The starting design was a helical minibinder of 79 residues: DELAEINKELRKEINRLFREALRAQKGKPEGPLVKEALKLRREARKKKDNATKEDLEDFAKRYIELKKKVEELKEKQAQ

Its target was a DUF6884 domain-containing protein from Bacillaceae: MKQLAIIPCGRKKIWDIDSTKGPTEVKDAYISVLHRLCEQYAEMFCNQWVVLSAKHGYLLPHDIVPDNYDLTFGMKKELSVITEEELLVQIEQKGLMNYDQVIALTGKKYQPIIENTFGTDIKIHYPLLGTKGIGEMQQRLKYAIEKNISLH

The two are predicted to dock like this:
């Protein structure tokens, strides 16, 4: 069974601690605690992971983030937030439908976007829904990683 | 309602057709079949629960015609 994880990027990025850094691979660009826990979880329990970025869309670990940005899906659409059309194109171009299941390590706000772009042809699990916030999400991920027990 | 549920199922089929068109046009979003699929997708989604029977008949007709064009392109590529 091949599983694709979708993980959040978080607000904190490598340029917040090294403003002179050039274009950076996704696996090195996002440095928030939640993101790093999601990365570690995905590497332990899934076959591949992508970040879902409001600016750049679905990004594979070796894709390049060219510079810093401060954009979220809750912002106005006119602020260059990626469209569902662009996300659908990325899914095809990057072969993201070639998995048996999607494991979305995101909160409730991302659910409509993920479902509208991956559709109903692939099963999507949301192991972190029902949590009270980022702190509880982190606790569940830490437990899974420490115990080597999948949440999905 | 029944019309809203039918539109929901049709939107799923239109999404599948969008992916098929994109694949048939080699992942190029500027492809004319991709553009037709996208326009149909946007119109069907805009109606949501407000789609009339006439809307659904229009969407279904356009879906069938577009799927035929996509299948013809796939057949040419297989030759």
């Amino acid at each position: 069974m091949k599983q694709l994880a979708i993980i959040p990027c978080g607000r904190k990025k490598i340029w917040d601690i090294d403003s002179t850094k050039g274009p950076t691979e996704v696996k090195d660009a996002y440095i928030s605690v939640l993101h790093r826990l999601c990365e570690q979880y995905a590497e332990m329990f899934c076959n591949q992971w992508v970040v879902l970025s409001a600016k750049h869309g679905y990004l594979l670990p070796h894709d390049i983030v060219p510079d810093n940005y401060d954009l979220t899906f809750g912002m106005k659409k006119e602020l260059s937030v990626i469209t569902e059309e662009e996300l659908l194109v990325q899914i095809e171009q990057k072969g993201l439908m070639n998995y048996d299941q999607v494991i979305a390590l995101t909160g409730k706000k991302y659910q409509p976007i993920i479902e509208n772009t991956f559709g109903t042809d692939i099963k999507i699990h949301y192991p972190l829904l029902g949590t009270k916030g980022i702190g509880e999400m982190q606790q569940r991920l830490k437990y899974a990683i420490e115990k080597n027990i999948s949440l999905h | 309602d029944e019309l809203a549920e039918i539109n929901k199922e049709l939107r799923k089929e239109i999404n599948r057709l969008f992916r098929e068109a994109l694949r048939a046009q080699k992942g190029k979003p500027e492809g004319p079949l991709v553009k037709e699929a996208l326009k149909l997708r946007r119109e069907a989604r805009k109606k949501k629960d407000n789609a009339t029977k006439e809307d659904l008949e229009d969407f279904a007709k356009r879906y069938i015609e577009l799927k035929k064009k996509v299948e013809e392109l796939k057949e040419k590529q297989a030759q």

All structures and binding outcomes here were predicted by computer, not measured. Target residues are always labelled as such, and all others belong to the binder.

On the binder's first helix, K12 lay against target T120, R16 paired with target D121, and R19 hydrogen-bonded to the backbone of target T117 and F118. Further along, F18 rested on target L88, L22 met target V89 and E92, and R23 formed a salt bridge with target E92. In the following loop, the G27 backbone hydrogen-bonded to target Q93, and P29 touched target V89.

On the second helix, L38 leaned on target E85 and R42 paired with it. R41 and R45 formed salt bridges with target E84, and R41 also lay against target L88.

Each step mutated the reference, the best design so far, and was compared with it.

## Step 1: L38Y

L38Y sharply decreased predicted affinity. Leucine had rested against target E85, and with tyrosine the binder could not be placed reliably. The larger ring may have fitted poorly among the neighbouring side chains of this design, and it was not kept.

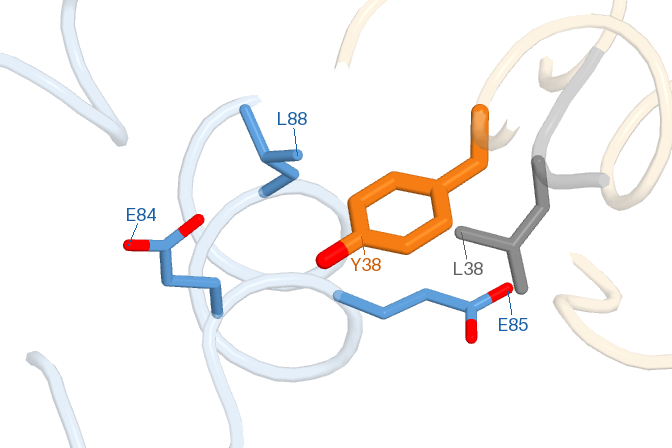
L38Y near target E84, E85 and L88, with the old side chain gray, the new one orange and target residues blue. Each close-up shows one of several predicted models, with close polar atoms joined by dashes; a bond that most other predictions lack is treated as absent in the text.

## Step 2: D58K

Predicted affinity was about the same after D58K, on the third helix. Neither residue made lasting contact with the target, which probably explains why reversing the charge mattered little. The reference stood.

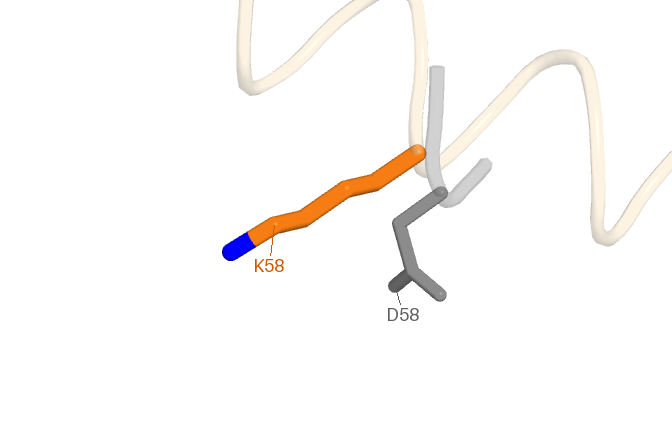
D58K, with no target residue close enough to draw.

## Step 3: R41L

With R41L, predicted affinity decreased, so arginine stayed. Leucine could not reproduce the salt bridge to target E84, and no dependable binding arrangement emerged. The starting interface seemed to rely on that charge pair.

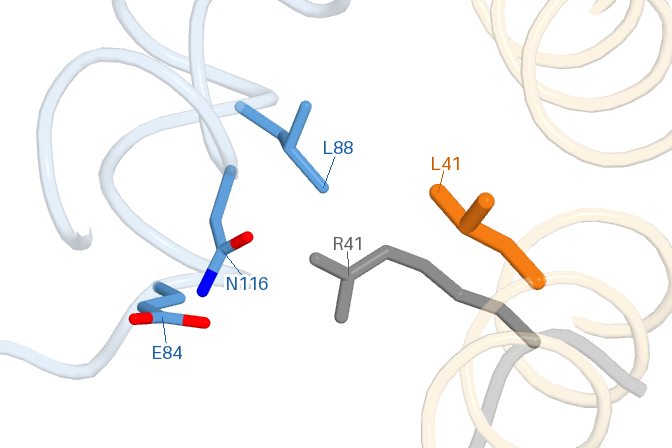
R41L beside target E84, L88 and N116.

## Step 4: L22V

L22V caused a large decrease in predicted affinity and was discarded. Leucine had covered target V89 and E92, whereas valine left the binder's position uncertain. Shorter and less suited to helices, valine may have failed to fill the same space.

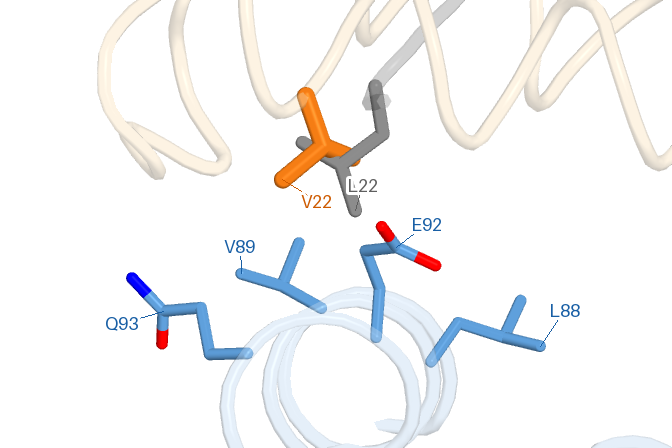
L22V among target L88, V89, E92 and Q93.

## Step 5: R42P

Predicted affinity decreased with R42P, leaving the reference unchanged. The mutation removed the charged partner of target E85, and the complex became poorly defined. Proline lacks a backbone amide hydrogen, so it may also have disturbed the second helix.

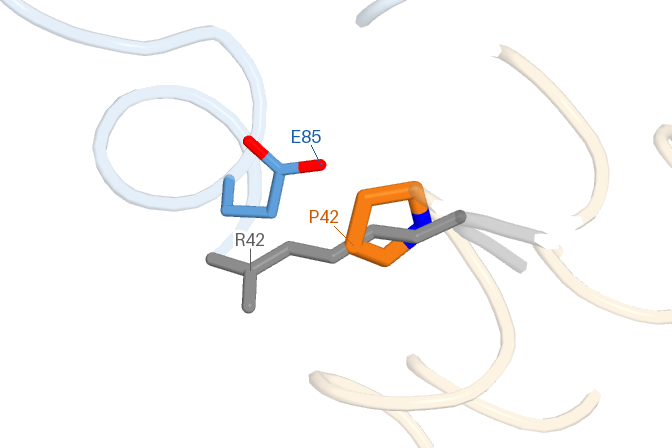
R42P next to target E85.

## Step 6: R41Q

R41Q decreased predicted affinity steeply and was dropped. No trustworthy arrangement replaced arginine's contacts with target E84 and L88. Glutamine offers neither a positive charge nor much hydrophobic surface, so it plausibly suited neither partner.

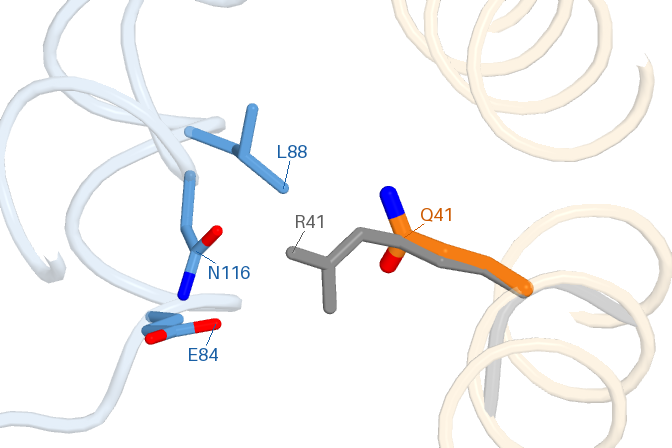
R41Q laid onto the earlier design's pose, near target E84, L88 and N116.

## Step 7: R16H/R19A

The double mutation R16H/R19A decreased predicted affinity and was not retained. The arginines had held target D121 and the backbone of target T117 and F118, and without them the binder had no clear placement. Their separate contributions could not be told apart.

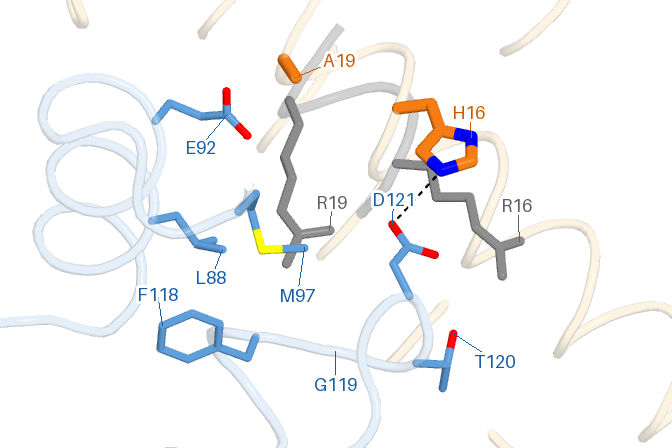
R16H/R19A with target residues including E92, M97, F118 and D121.

## Step 8: R19K

After R19K, predicted affinity decreased, and R19 remained. Lysine preserved the charge, yet gave no reliable complex. This suggested that arginine's reach, or its ability to donate several hydrogen bonds, mattered at the backbone of target T117 and F118.

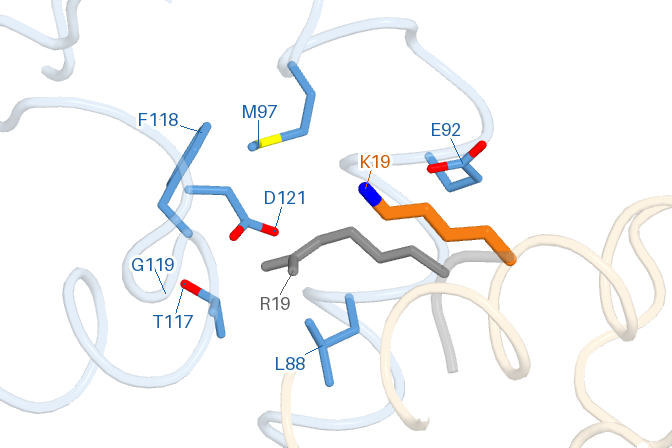
R19K with target residues including E92, T117, F118 and D121.

## Step 9: R42D

A large decrease in predicted affinity followed R42D, which was set aside. An acid replaced the salt-bridge partner of target E85. Repulsion was a likely cause, although the variant's placement was too uncertain to show it.

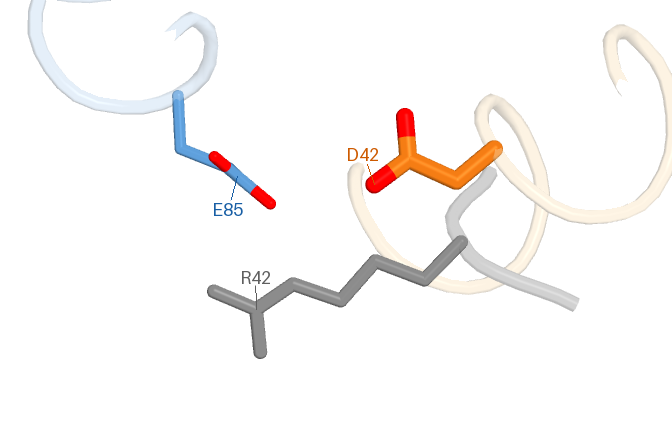
R42D beside target E85.

## Step 10: G27N

G27N decreased predicted affinity, so the starting design remained the reference. The glycine backbone had hydrogen-bonded to target Q93, while the variant had no well-defined binding position. The loop may have needed glycine's flexibility to make that approach.

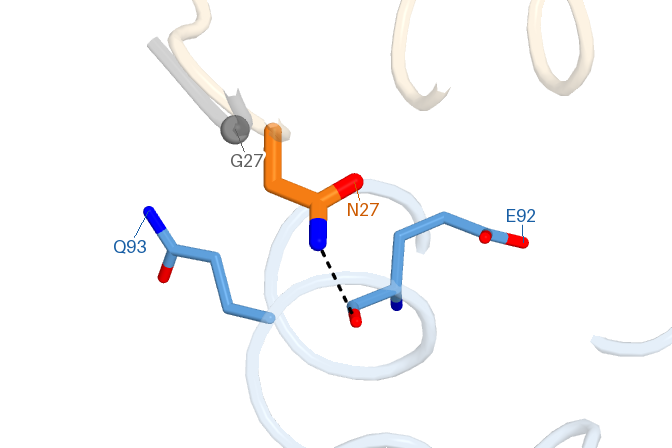
G27N near target E92 and Q93.

## Step 11: N15H/R45Q

Predicted affinity increased with N15H/R45Q, which became the reference. On the first helix, N15 had only grazed target N116, whereas histidine settled against target G119, where the absence of a side chain leaves room for a ring.

Q45 gave up the salt bridge to target E84 and made no persistent contact, while R41 gained a hydrogen bond to the backbone of target N116. Because the mutations came together, neither could be credited alone.

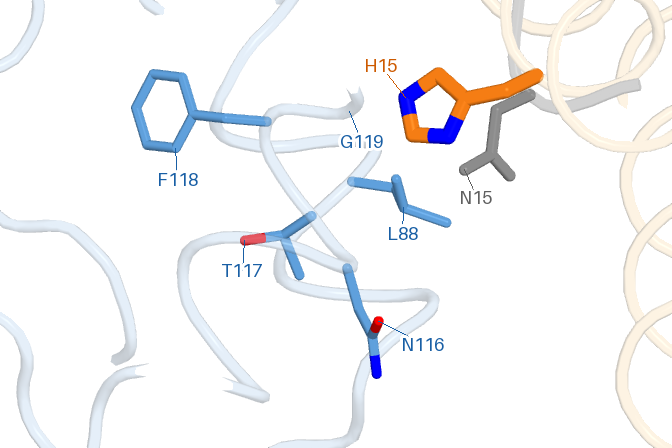
N15H with target L88, N116, T117, F118 and G119.

## Step 12: E57K

E57K left predicted affinity essentially unchanged and was not carried forward. This third-helix position had no sustained contact with the target as either glutamate or lysine.

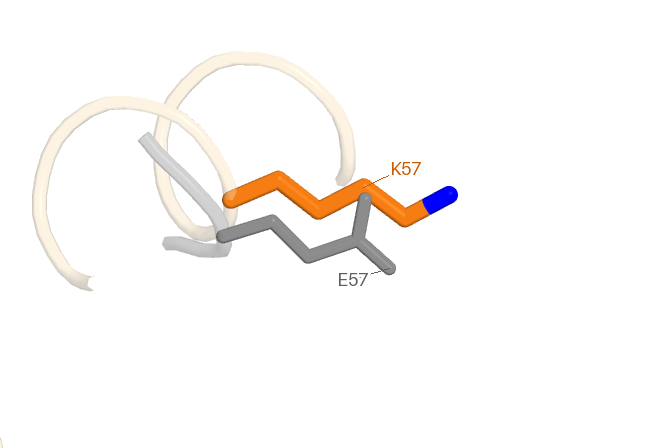
E57K, with no target residue near enough to show.

## Step 13: R41L

Made on the N15H/R45Q reference, R41L increased predicted affinity and was kept. Leucine retained contact with target L88, a good hydrophobic match, while giving up the bonds to target E84 and N116. H15 gained contact with target L88 and a hydrogen bond to the backbone of target T117, and K12 moved from target T120 to D121.

The same mutation had decreased predicted affinity in step 3. With H15 and Q45 present, the interface apparently depended less on target E84, illustrating how a mutation's effect can change with its background.

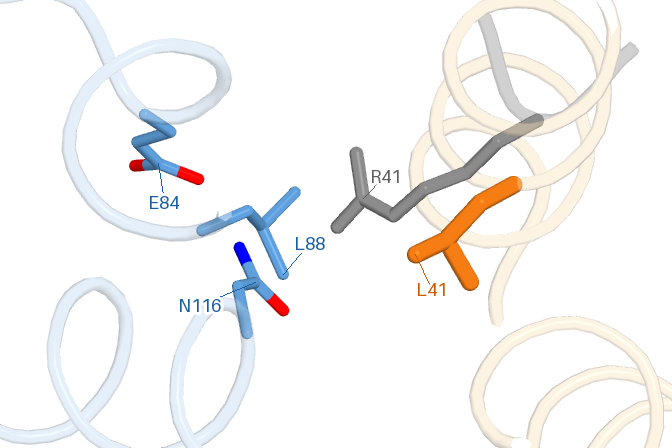
R41L near target E84, L88 and N116.

## Step 14: F18E

Predicted affinity decreased sharply with F18E, and the reference stood. Phenylalanine had covered target L88 and V89, but glutamate merely brushed target L88 and N116. The binder shifted, separating H15 from target L88 and breaking a salt bridge between R19 and target D121. Placing a charge on this hydrophobic patch was probably costly.

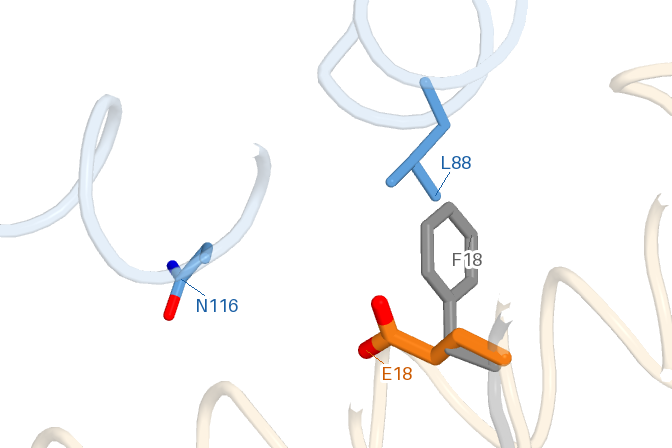
F18E near target L88 and N116, with the old binder laid onto the new pose.

## Step 15: Q45L

Q45L greatly decreased predicted affinity and was rejected. In the current reference, Q45 lay against target N116 and hydrogen-bonded to its backbone. Leucine, whose side chain cannot make that bond, touched target T120 instead.

K48 gained a salt bridge with target E115, but H15 lost its hold on target L88 and T117. The glutamine amide may have helped keep this region aligned.

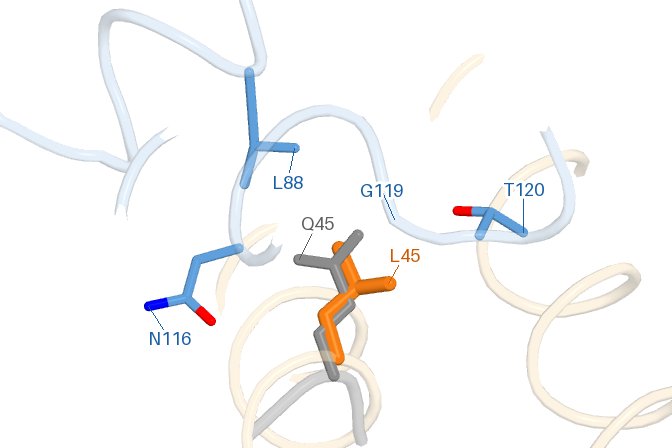
Q45L near target L88, N116, G119 and T120, with the old binder laid onto the new pose.

## Step 16: L38Y

On the N15H/R41L/R45Q reference, L38Y increased predicted affinity and was adopted. Leucine and tyrosine both lay against target E85 and L88. Elsewhere, K8 reached target T120 and H15 engaged target N116 and G119, while contacts were lost between H15 and target L88, F18 and target V89, and R19 and target E92.

These exchanges did not clearly explain the reversal from step 1. Possibly the smaller L41, one helical turn away, left more room for the ring.

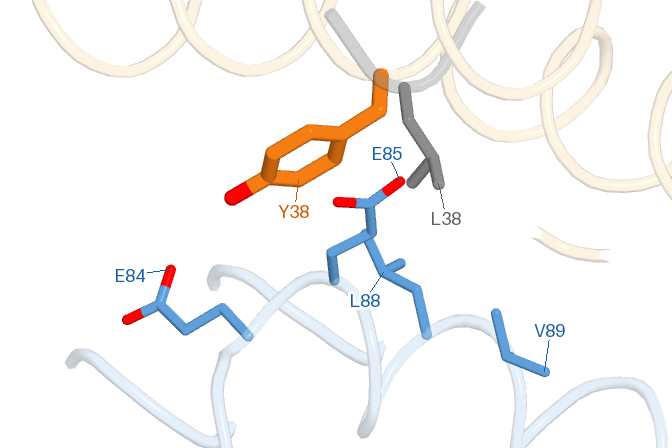
L38Y among target E84, E85, L88 and V89.

## Step 17: R11D

R11D, on the first helix, increased predicted affinity and was carried forward. Arginine had made no lasting contact, whereas aspartate nestled against target T120 and hydrogen-bonded to its backbone and side chain. A short carboxylate is well suited to backbone amides and threonine hydroxyls, which probably explains the gain.

The K8 backbone also bonded to target T120, and F18 regained target V89. R16 lost its close packing against target D121 but kept the salt bridge.

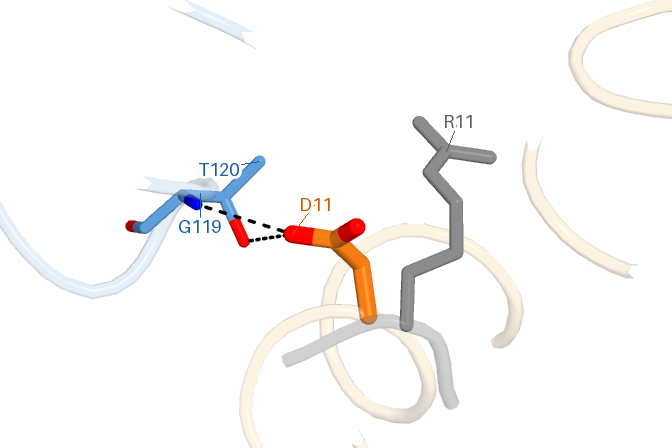
R11D beside target G119 and T120.

## The resulting design

The best design carried R11D/N15H/L38Y/R41L/R45Q, with a confidently modelled interface and a large increase in predicted affinity over the start. Its sequence was: DELAEINKELDKEIHRLFREALRAQKGKPEGPLVKEAYKLLREAQKKKDNATKEDLEDFAKRYIELKKKVEELKEKQAQ

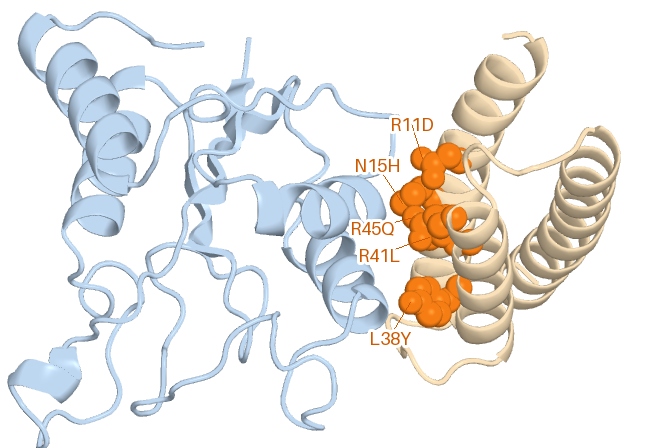
The final complex, with the target pale blue, the binder pale orange and side chains that differ from the start as orange spheres.

The predictions favored substantial hydrophobic or aromatic side chains over target L88 and V89, supplied by F18, L22, Y38 and L41. Along target N116 to T120, they favored polar groups able to bond to the backbone: D11, Q45 and H15, whose ring also covered target G119. Basic residues met the surrounding acids, with R16 and R19 at target D121, R23 at target E92 and K35 at target E85. G27 brought the loop to target Q93.

The predictions disfavored an acid at position 18, valine at 22, lysine at 19, asparagine at 27 and leucine in place of Q45. In the starting design, they also disfavored glutamine at 41 and proline or aspartate at 42, while charge reversals at 57 and 58 made little difference where tried. L41 and Y38 were favored only after other mutations were in place, so their hydrophobic contacts are best considered together with the polar residues nearby.